Binder mutations against a Spirosoma response regulator receiver protein

The target is a response regulator receiver protein from Spirosoma, possibly just one domain of it.

Target sequence: MRTQLNLTLPIQIPGYRHIQDAQSIRRLQGSGNYTLIYLRELDKPLLVSKSLIYFAEQLPDFIRVSKSSLINPTDIVKVIRWDARKMEIELSDGTTLPVARRRSAELLAVLQKQEDRRSLPQRGPAWTIQLAPSQLIRPYK

Starting minibinder sequence: MSKREKEAKEFLKIMIESDKIRIRLFLKYTGGSPSAEEIIELLEEMADDLKDNIKRYEEILKKQ

A model of the two together, with the target as the first chain:
Amino acid sequence: MRTQLNLTLPIQIPGYRHIQDAQSIRRLQGSGNYTLIYLRELDKPLLVSKSLIYFAEQLPDFIRVSKSSLINPTDIVKVIRWDARKMEIELSDGTTLPVARRRSAELLAVLQKQEDRRSLPQRGPAWTIQLAPSQLIRPYK
Amino acid sequence: MSKREKEAKEFLKIMIESDKIRIRLFLKYTGGSPSAEEIIELLEEMADDLKDNIKRYEEILKKQ
Repeated sequence: MRTQLNLTLPIQIPGYRHIQDAQSIRRLQGSGNYTLIYLRELDKPLLVSKSLIYFAEQLPDFIRVSKSSLINPTDIVKVIRWDARKMEIELSDGTTLPVARRRSAELLAVLQKQEDRRSLPQRGPAWTIQLAPSQLIRPYK
Repeated sequence: MSKREKEAKEFLKIMIESDKIRIRLFLKYTGGSPSAEEIIELLEEMADDLKDNIKRYEEILKKQ
């Protein structure tokens, strides 16, 4: 497993070649034939003329929570299960995104592995998990 | 204003804000002192994206 070394690979963002650090990205939102890329340092996204799959192939450490959302897992602060069929995540900026039902188990497995979570609630259809905030999320000048 | 026109206006706002960010990052990355070649490359990239975004804008206005 070589996950520790993947942080040195540059991401290719057409039109934004000076952005090469994948960890500067909080999330990507696909919209047909373009993608909005949200960066850690900015509150407004980049508009890039590539579909989401183009970026997903370059970002193996990011998690696909739906057809249209590819998330840096370090940006997730809360996971909310409303019932047996509905799960959402909350991001560090307060954004709430749905998690596709078929991707829920993958998301929880990734987060449990990353956060060293001891257990997840398995009783009842509704629960909430608050994830520990990362001190490395703070912006640098 | 129709729903198509509202959607097209929102796309235009996203486009404009994205270009502002591109210029800001370009200036940050070049330390405020870009070469003529770097400026020409930036302008060519922006022009190419604008051609694609004009088509996207037109397609939004043509939606049923």

Every structure and effect on binding described here is a computed prediction, not a measurement.

1. Could you please say whether changing the binder's isoleucine 21 to methionine and leucine 25 to methionine is favourable for binding? Prediction: No, highly unfavourable. In the starting design's first helix, Ile21 rests against the target's Leu42, Lys44 and Leu46, and Leu25 against its Ile19. The variant cannot be placed reliably on the target. Flexible methionines may fit these hydrophobic spots less snugly than branched side chains.

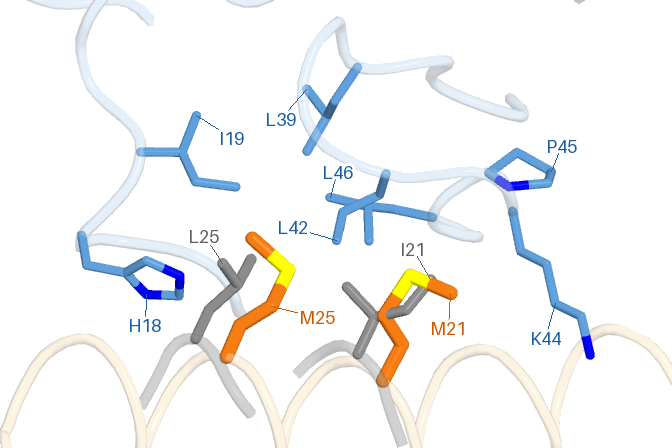
Isoleucine 21 to methionine and leucine 25 to methionine near the target's Ile19, Leu42, Lys44 and Leu46, with old side chains gray, new ones orange and target residues blue. Only one of the repeated predictions is pictured each time, with dashes for its possible hydrogen bonds; some don't hold up in repeat predictions, and the text doesn't count them.

2. Does the variant with arginine 22 to glutamine and arginine 56 to aspartate lose or gain affinity? Prediction: It loses a great deal. The binder's Arg22 lies against the target's Tyr16, while Arg56, in the second helix, hydrogen-bonds to the target's Asn33 and Ser49 and touches its Tyr34. No dependable binding arrangement emerges after both are shortened and lose their positive charge, so neither mutation can be singled out.

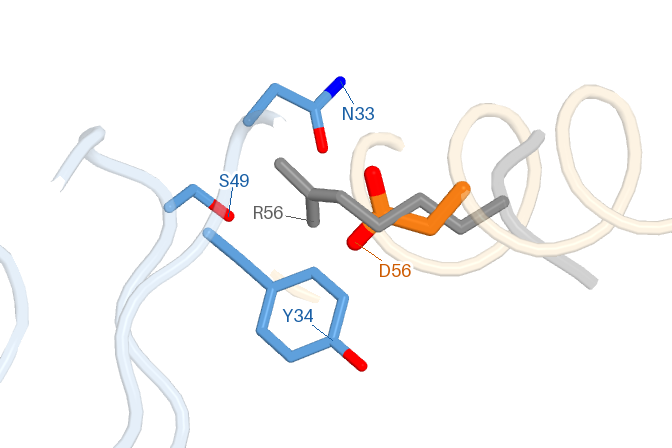
Arginine 56 to aspartate, overlaid on the earlier pose, with the target's Asn33, Tyr34 and Ser49.

3. With isoleucine 14 to methionine and glutamate 17 to aspartate, is binding tightened or loosened? Prediction: Loosened, by the look of it. The binder's Ile14 leans on Leu47 in a target strand, and Glu17 only grazes the target's Lys44. The variant's position is uncertain. Altered hydrophobic packing could be responsible, as could aspartate's lower preference for helices.

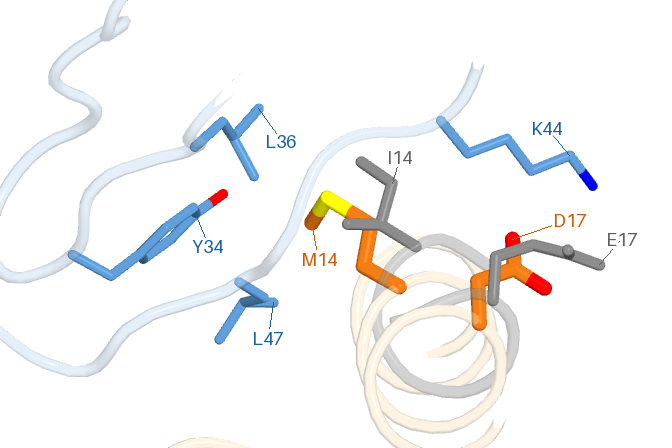
Isoleucine 14 to methionine and glutamate 17 to aspartate, with the target's Leu36, Lys44 and Leu47.

4. In which direction do glutamate 41 to lysine and glutamate 45 to proline shift affinity? Prediction: Downward; affinity likely drops sharply. Both glutamates, in the binder's second helix, form salt bridges with the target's Arg17. The variant finds no convincing fit, plausibly because lysine repels that arginine while proline removes the other acid and disrupts the helix.

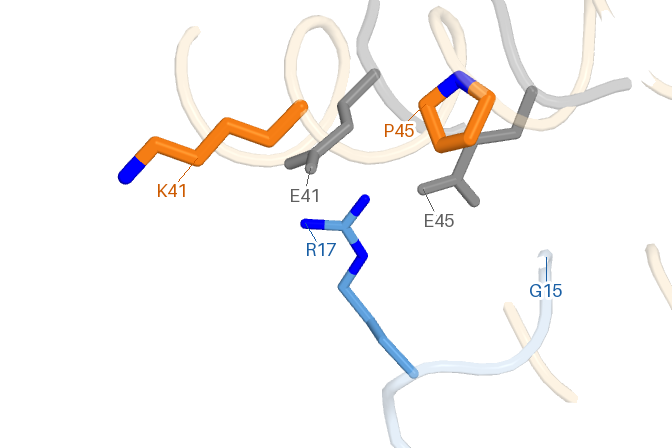
Glutamate 41 to lysine and glutamate 45 to proline, overlaid on the earlier pose, with the target's Gly15 and Arg17.

5. Do glutamate 41 to glutamine and arginine 56 to aspartate strengthen the binder's hold? Prediction: Yes, they strengthen it, and both are carried forward. Gln41 gives up its salt bridge but still lies against the target's Arg17. Asp56 retains contact with the target's Tyr34 and a hydrogen bond to its Ser49, losing the one to Asn33.

Elsewhere, the binder's Met15 replaces Ile14 against the target's Leu47, Arg22 gains a hydrogen bond to the target's Gly15 backbone, and Asp52 meets the target's Ser49. This resettling may explain the gain. Asp56 is evidently acceptable here, despite its presence in variant 2.

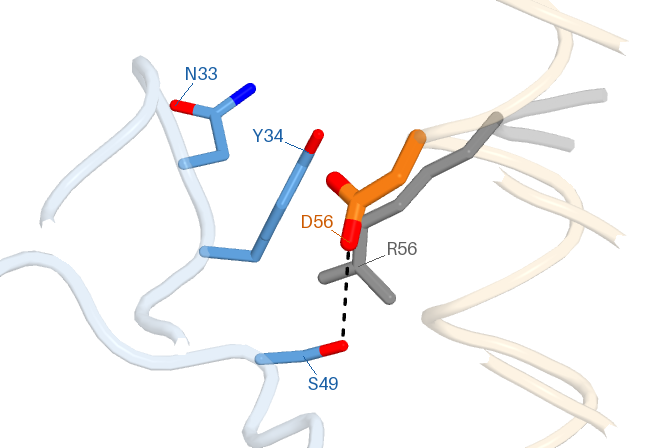
Arginine 56 to aspartate, with the target's Asn33, Tyr34 and Ser49.

6. Would arginine 22 to leucine with asparagine 53 to lysine be a favourable change? Prediction: No, very unfavourable. In the best design so far, Arg22 hydrogen-bonds to the target's Gly15 backbone and Asn53 to the target's Ser49. The variant has no trustworthy placement. Leucine's side chain cannot donate a hydrogen bond and lysine may be too long for asparagine's role, so either could contribute.

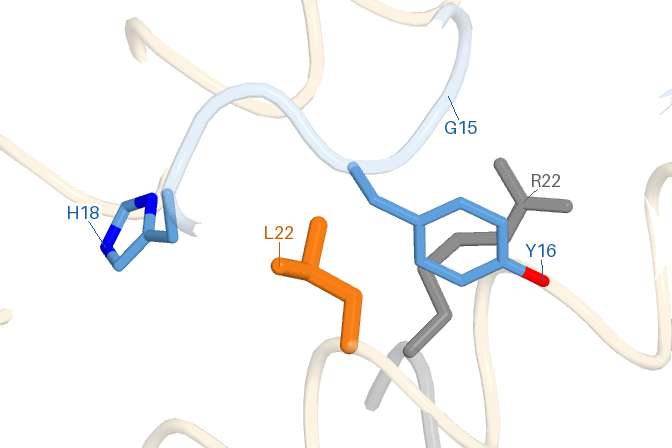
Arginine 22 to leucine, with the target's Gly15, Tyr16 and His18.

7. Could you tell me whether glutamate 45 to aspartate with aspartate 49 to serine loses or gains affinity? Prediction: It gains affinity, and this becomes the best design so far. The binder's Asp45 preserves the salt bridge to the target's Arg17 and adds contact with its Gly15. Binder position 49 goes from brushing that glycine to having no stable contact, and Asn53 loses its hydrogen bond to the target's Ser49. A shorter acid may suit this target loop, though the serine could also help.

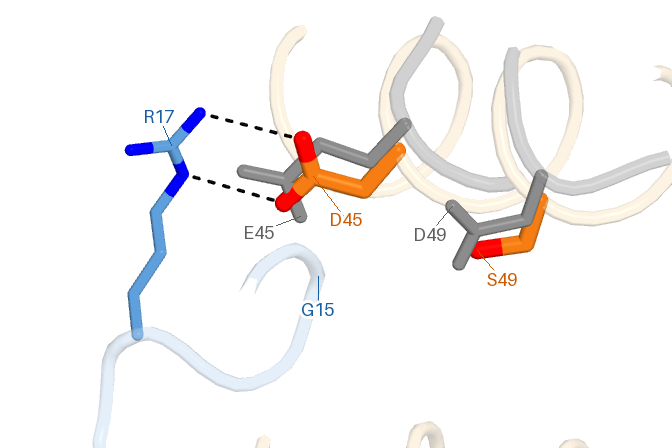
Glutamate 45 to aspartate and aspartate 49 to serine, with the target's Gly15 and Arg17.

8. With tyrosine 29 to phenylalanine and glutamine 41 to leucine, does binding tighten or loosen? Prediction: It appears to loosen. The binder's residue 29, in the first helix, still touches the target's His18, and residue 41 still touches its Arg17, so the contacts do not explain the loss. One possibility is that leucine is a poorer neighbour than polar glutamine for a charged arginine.

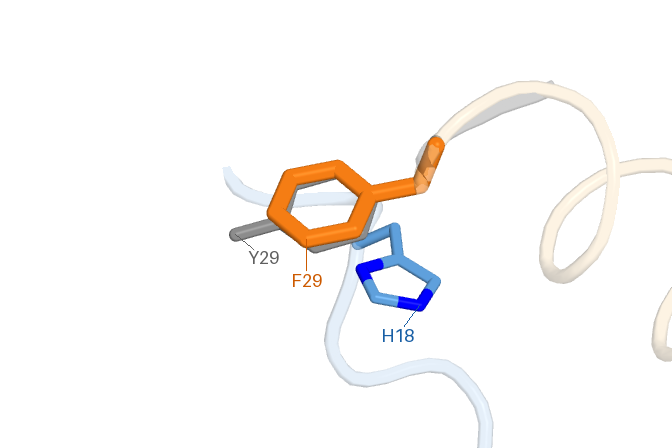
Tyrosine 29 to phenylalanine, with the target's His18.

9. Which way does affinity move with isoleucine 21 to leucine and aspartate 45 to histidine? Prediction: Downward, and probably steeply. The binder's Ile21 sits against the target's Leu42, Lys44 and Leu46, and Asp45 pairs with its Arg17. How the variant would sit is unresolved. Histidine removes the remaining acid paired with Arg17, while leucine's different branching may disturb the hydrophobic fit.

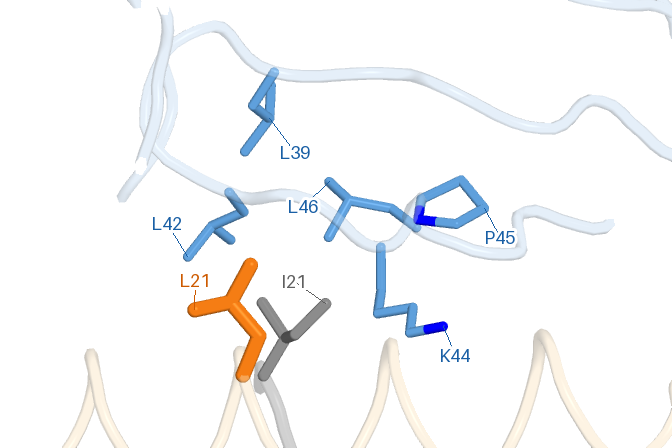
Isoleucine 21 to leucine, overlaid on the earlier pose, with the target's Leu42, Lys44 and Leu46.

10. Do aspartate 52 to lysine and glutamate 59 to aspartate strengthen binding? Prediction: No, binding stays roughly where it was, and neither mutation is kept. In the second helix, Lys52 touches the target's Ser49 as the aspartate did. Asp59 turns a glancing contact with the target's Asn33 into a hydrogen bond. The binder seems to tolerate either charge at 52, and the extra bond brings no evident net benefit.

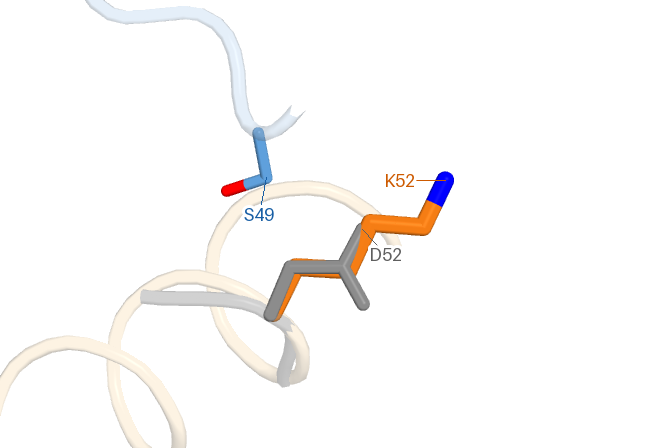
Aspartate 52 to lysine, with the target's Ser49.

11. May I ask whether aspartate 45 to tyrosine with asparagine 53 to isoleucine is favourable for binding? Prediction: No, strongly unfavourable. The binder's Asp45 nestles against the target's Gly15 and pairs with its Arg17, whereas Asn53 only skims the target's Leu47 and Ser49. No reliable complex is modelled for the variant. A bulky, neutral ring in place of the acid is the likelier cause, although isoleucine is not tested separately.

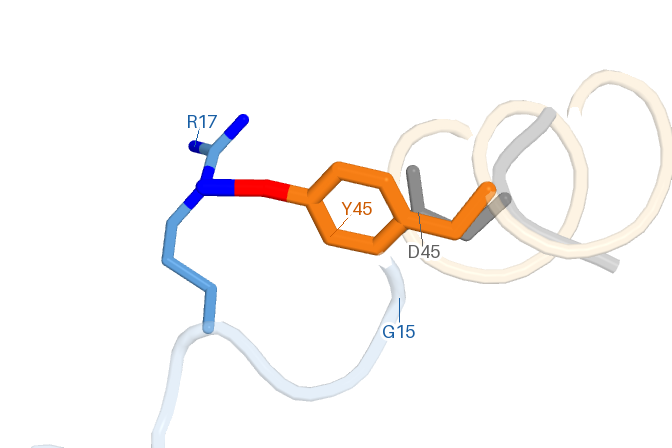
Aspartate 45 to tyrosine, with the target's Gly15 and Arg17.

12. Does the variant with glutamate 17 to alanine and arginine 22 to methionine gain or lose affinity relative to the best design so far? Prediction: It loses heavily. The binder's Glu17 has only a faint contact with the target's Lys44, but Arg22 engages the target's Gly15 backbone and Tyr16. The variant's placement is doubtful. Methionine, like leucine earlier, lacks a side-chain hydrogen-bond donor, which may matter more than the lost glutamate.

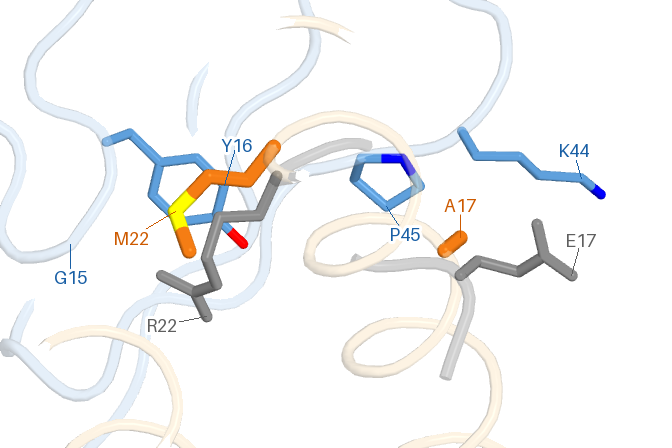
Glutamate 17 to alanine and arginine 22 to methionine, overlaid on the earlier pose, with the target's Gly15, Tyr16 and Lys44.

13. With glutamate 7 to lysine and isoleucine 21 to threonine, is binding tighter or looser? Prediction: Looser, it seems. Binder position 7 makes no lasting target contact with either side chain. Thr21 still reaches the target's Leu46 but loses the contacts isoleucine made with Leu42 and Lys44. The smaller, more polar residue probably covers this largely hydrophobic patch less well.

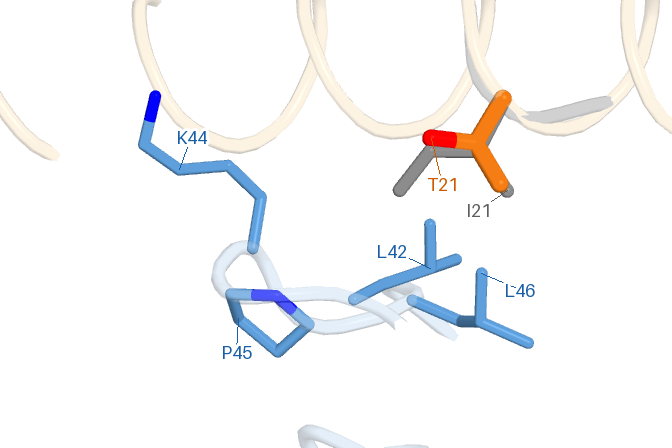
Isoleucine 21 to threonine, with the target's Leu42, Lys44 and Leu46.

14. In which direction do tyrosine 29 to alanine and serine 33 to lysine shift affinity? Prediction: Upward; affinity likely rises, and both mutations are carried forward. The binder's Ala29 still touches the target's His18, so a ring seems unnecessary there. Position 33, in the binder's loop, has no persistent target contact before or after. Asn53 regains its hydrogen bond to the target's Ser49, perhaps through a small shift of the binder, but the contacts do not show which mutation helps.

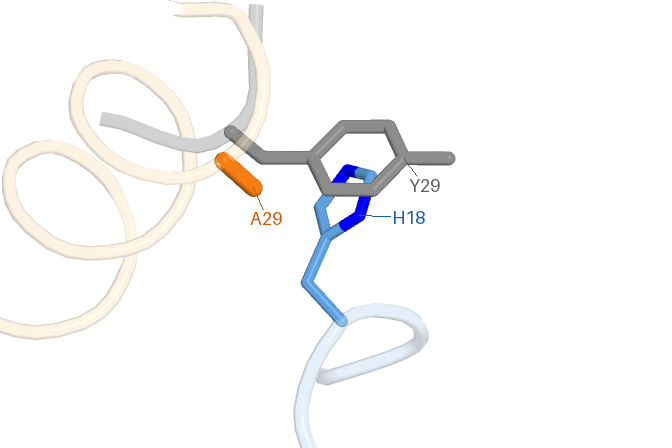
Tyrosine 29 to alanine, with the target's His18.

15. Do arginine 22 to glutamine and methionine 46 to phenylalanine strengthen the binder's grip? Prediction: No, binding gets much weaker. The binder's Arg22 contacts the target's Gly15 and Tyr16, while Met46, in the second helix, has no consistent target contact. The variant does not settle convincingly on the target. A rigid ring at 46 might disturb the binder's own packing, but its effect cannot be separated from glutamine's.

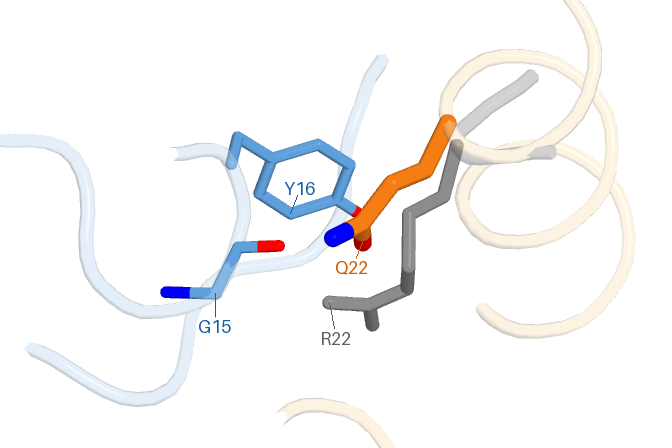
Arginine 22 to glutamine, overlaid on the earlier pose, with the target's Gly15 and Tyr16.

16. Could you say whether aspartate 19 to asparagine with arginine 22 to glutamine is a favourable change? Prediction: Neutral, neither favourable nor harmful, and it is not kept. Binder position 19 has no regular target contact either way. Gln22 preserves arginine's hydrogen bond to the target's Gly15 backbone and its contact with Tyr16. The binder's Ser18 and Leu25 add contacts with that tyrosine, and Ile14 replaces Met15 against the target's Leu47.

Glutamine can therefore serve at 22, which casts suspicion on Phe46 in variant 15. Given the loss in variant 2, however, this tolerance probably depends on the rest of the sequence.

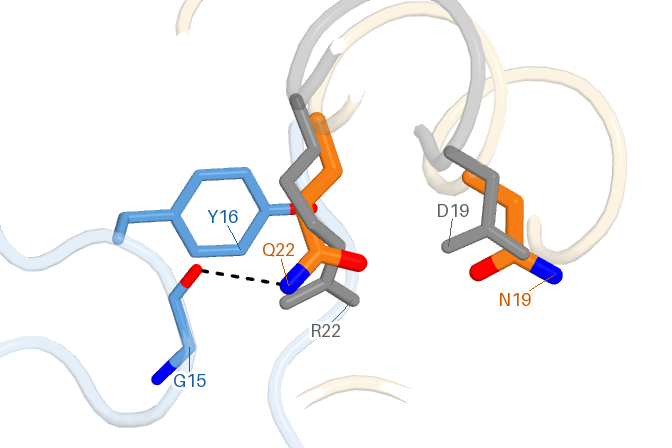
Aspartate 19 to asparagine and arginine 22 to glutamine, with the target's Gly15 and Tyr16.

The best design overall is variant 14, predicted to bind far better than the start, with a confidently modelled interface. It carries Ala29, Lys33, Gln41, Asp45, Ser49 and Asp56.

Final sequence: MSKREKEAKEFLKIMIESDKIRIRLFLKATGGKPSAEEIIQLLEDMADSLKDNIKDYEEILKKQ

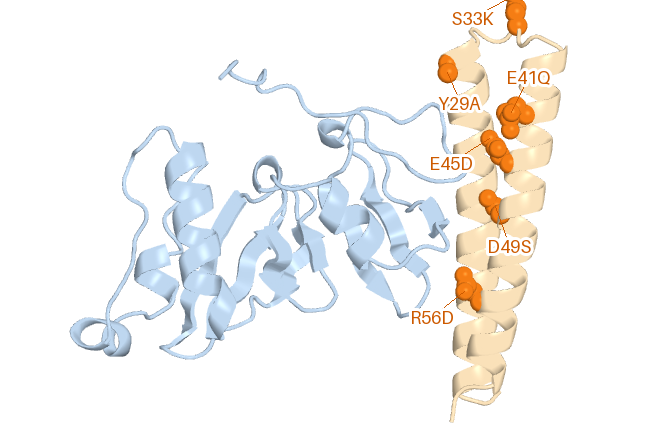
The whole final complex, with the target pale blue, the binder pale orange and side chains that differ from the start as orange spheres.

The predictions favour a first helix that lays hydrophobic Phe11, Ile14 and Met15 against the target's Tyr34, Leu36 and Leu47, with Ile21 on the target's Leu46 and Leu25 on its Ile19. The binder's small Ser18, never mutated, hydrogen-bonds to the target's Tyr16 and Leu47 backbone. Binder position 22 appears to need a donor for the target's Gly15 backbone, most dependably arginine, while alanine suffices at 29.

On the second helix, they favour an acid at 45 and polar glutamine at 41 facing the target's Arg17, with Asn53 and Asp56 bonding to the target's Ser49. They argue against replacing the binder's Ile21, putting hydrophobic residues at 22, removing the acid at 45 or introducing a ring at 46. Because all mutations came in pairs, each of these preferences remains an inference.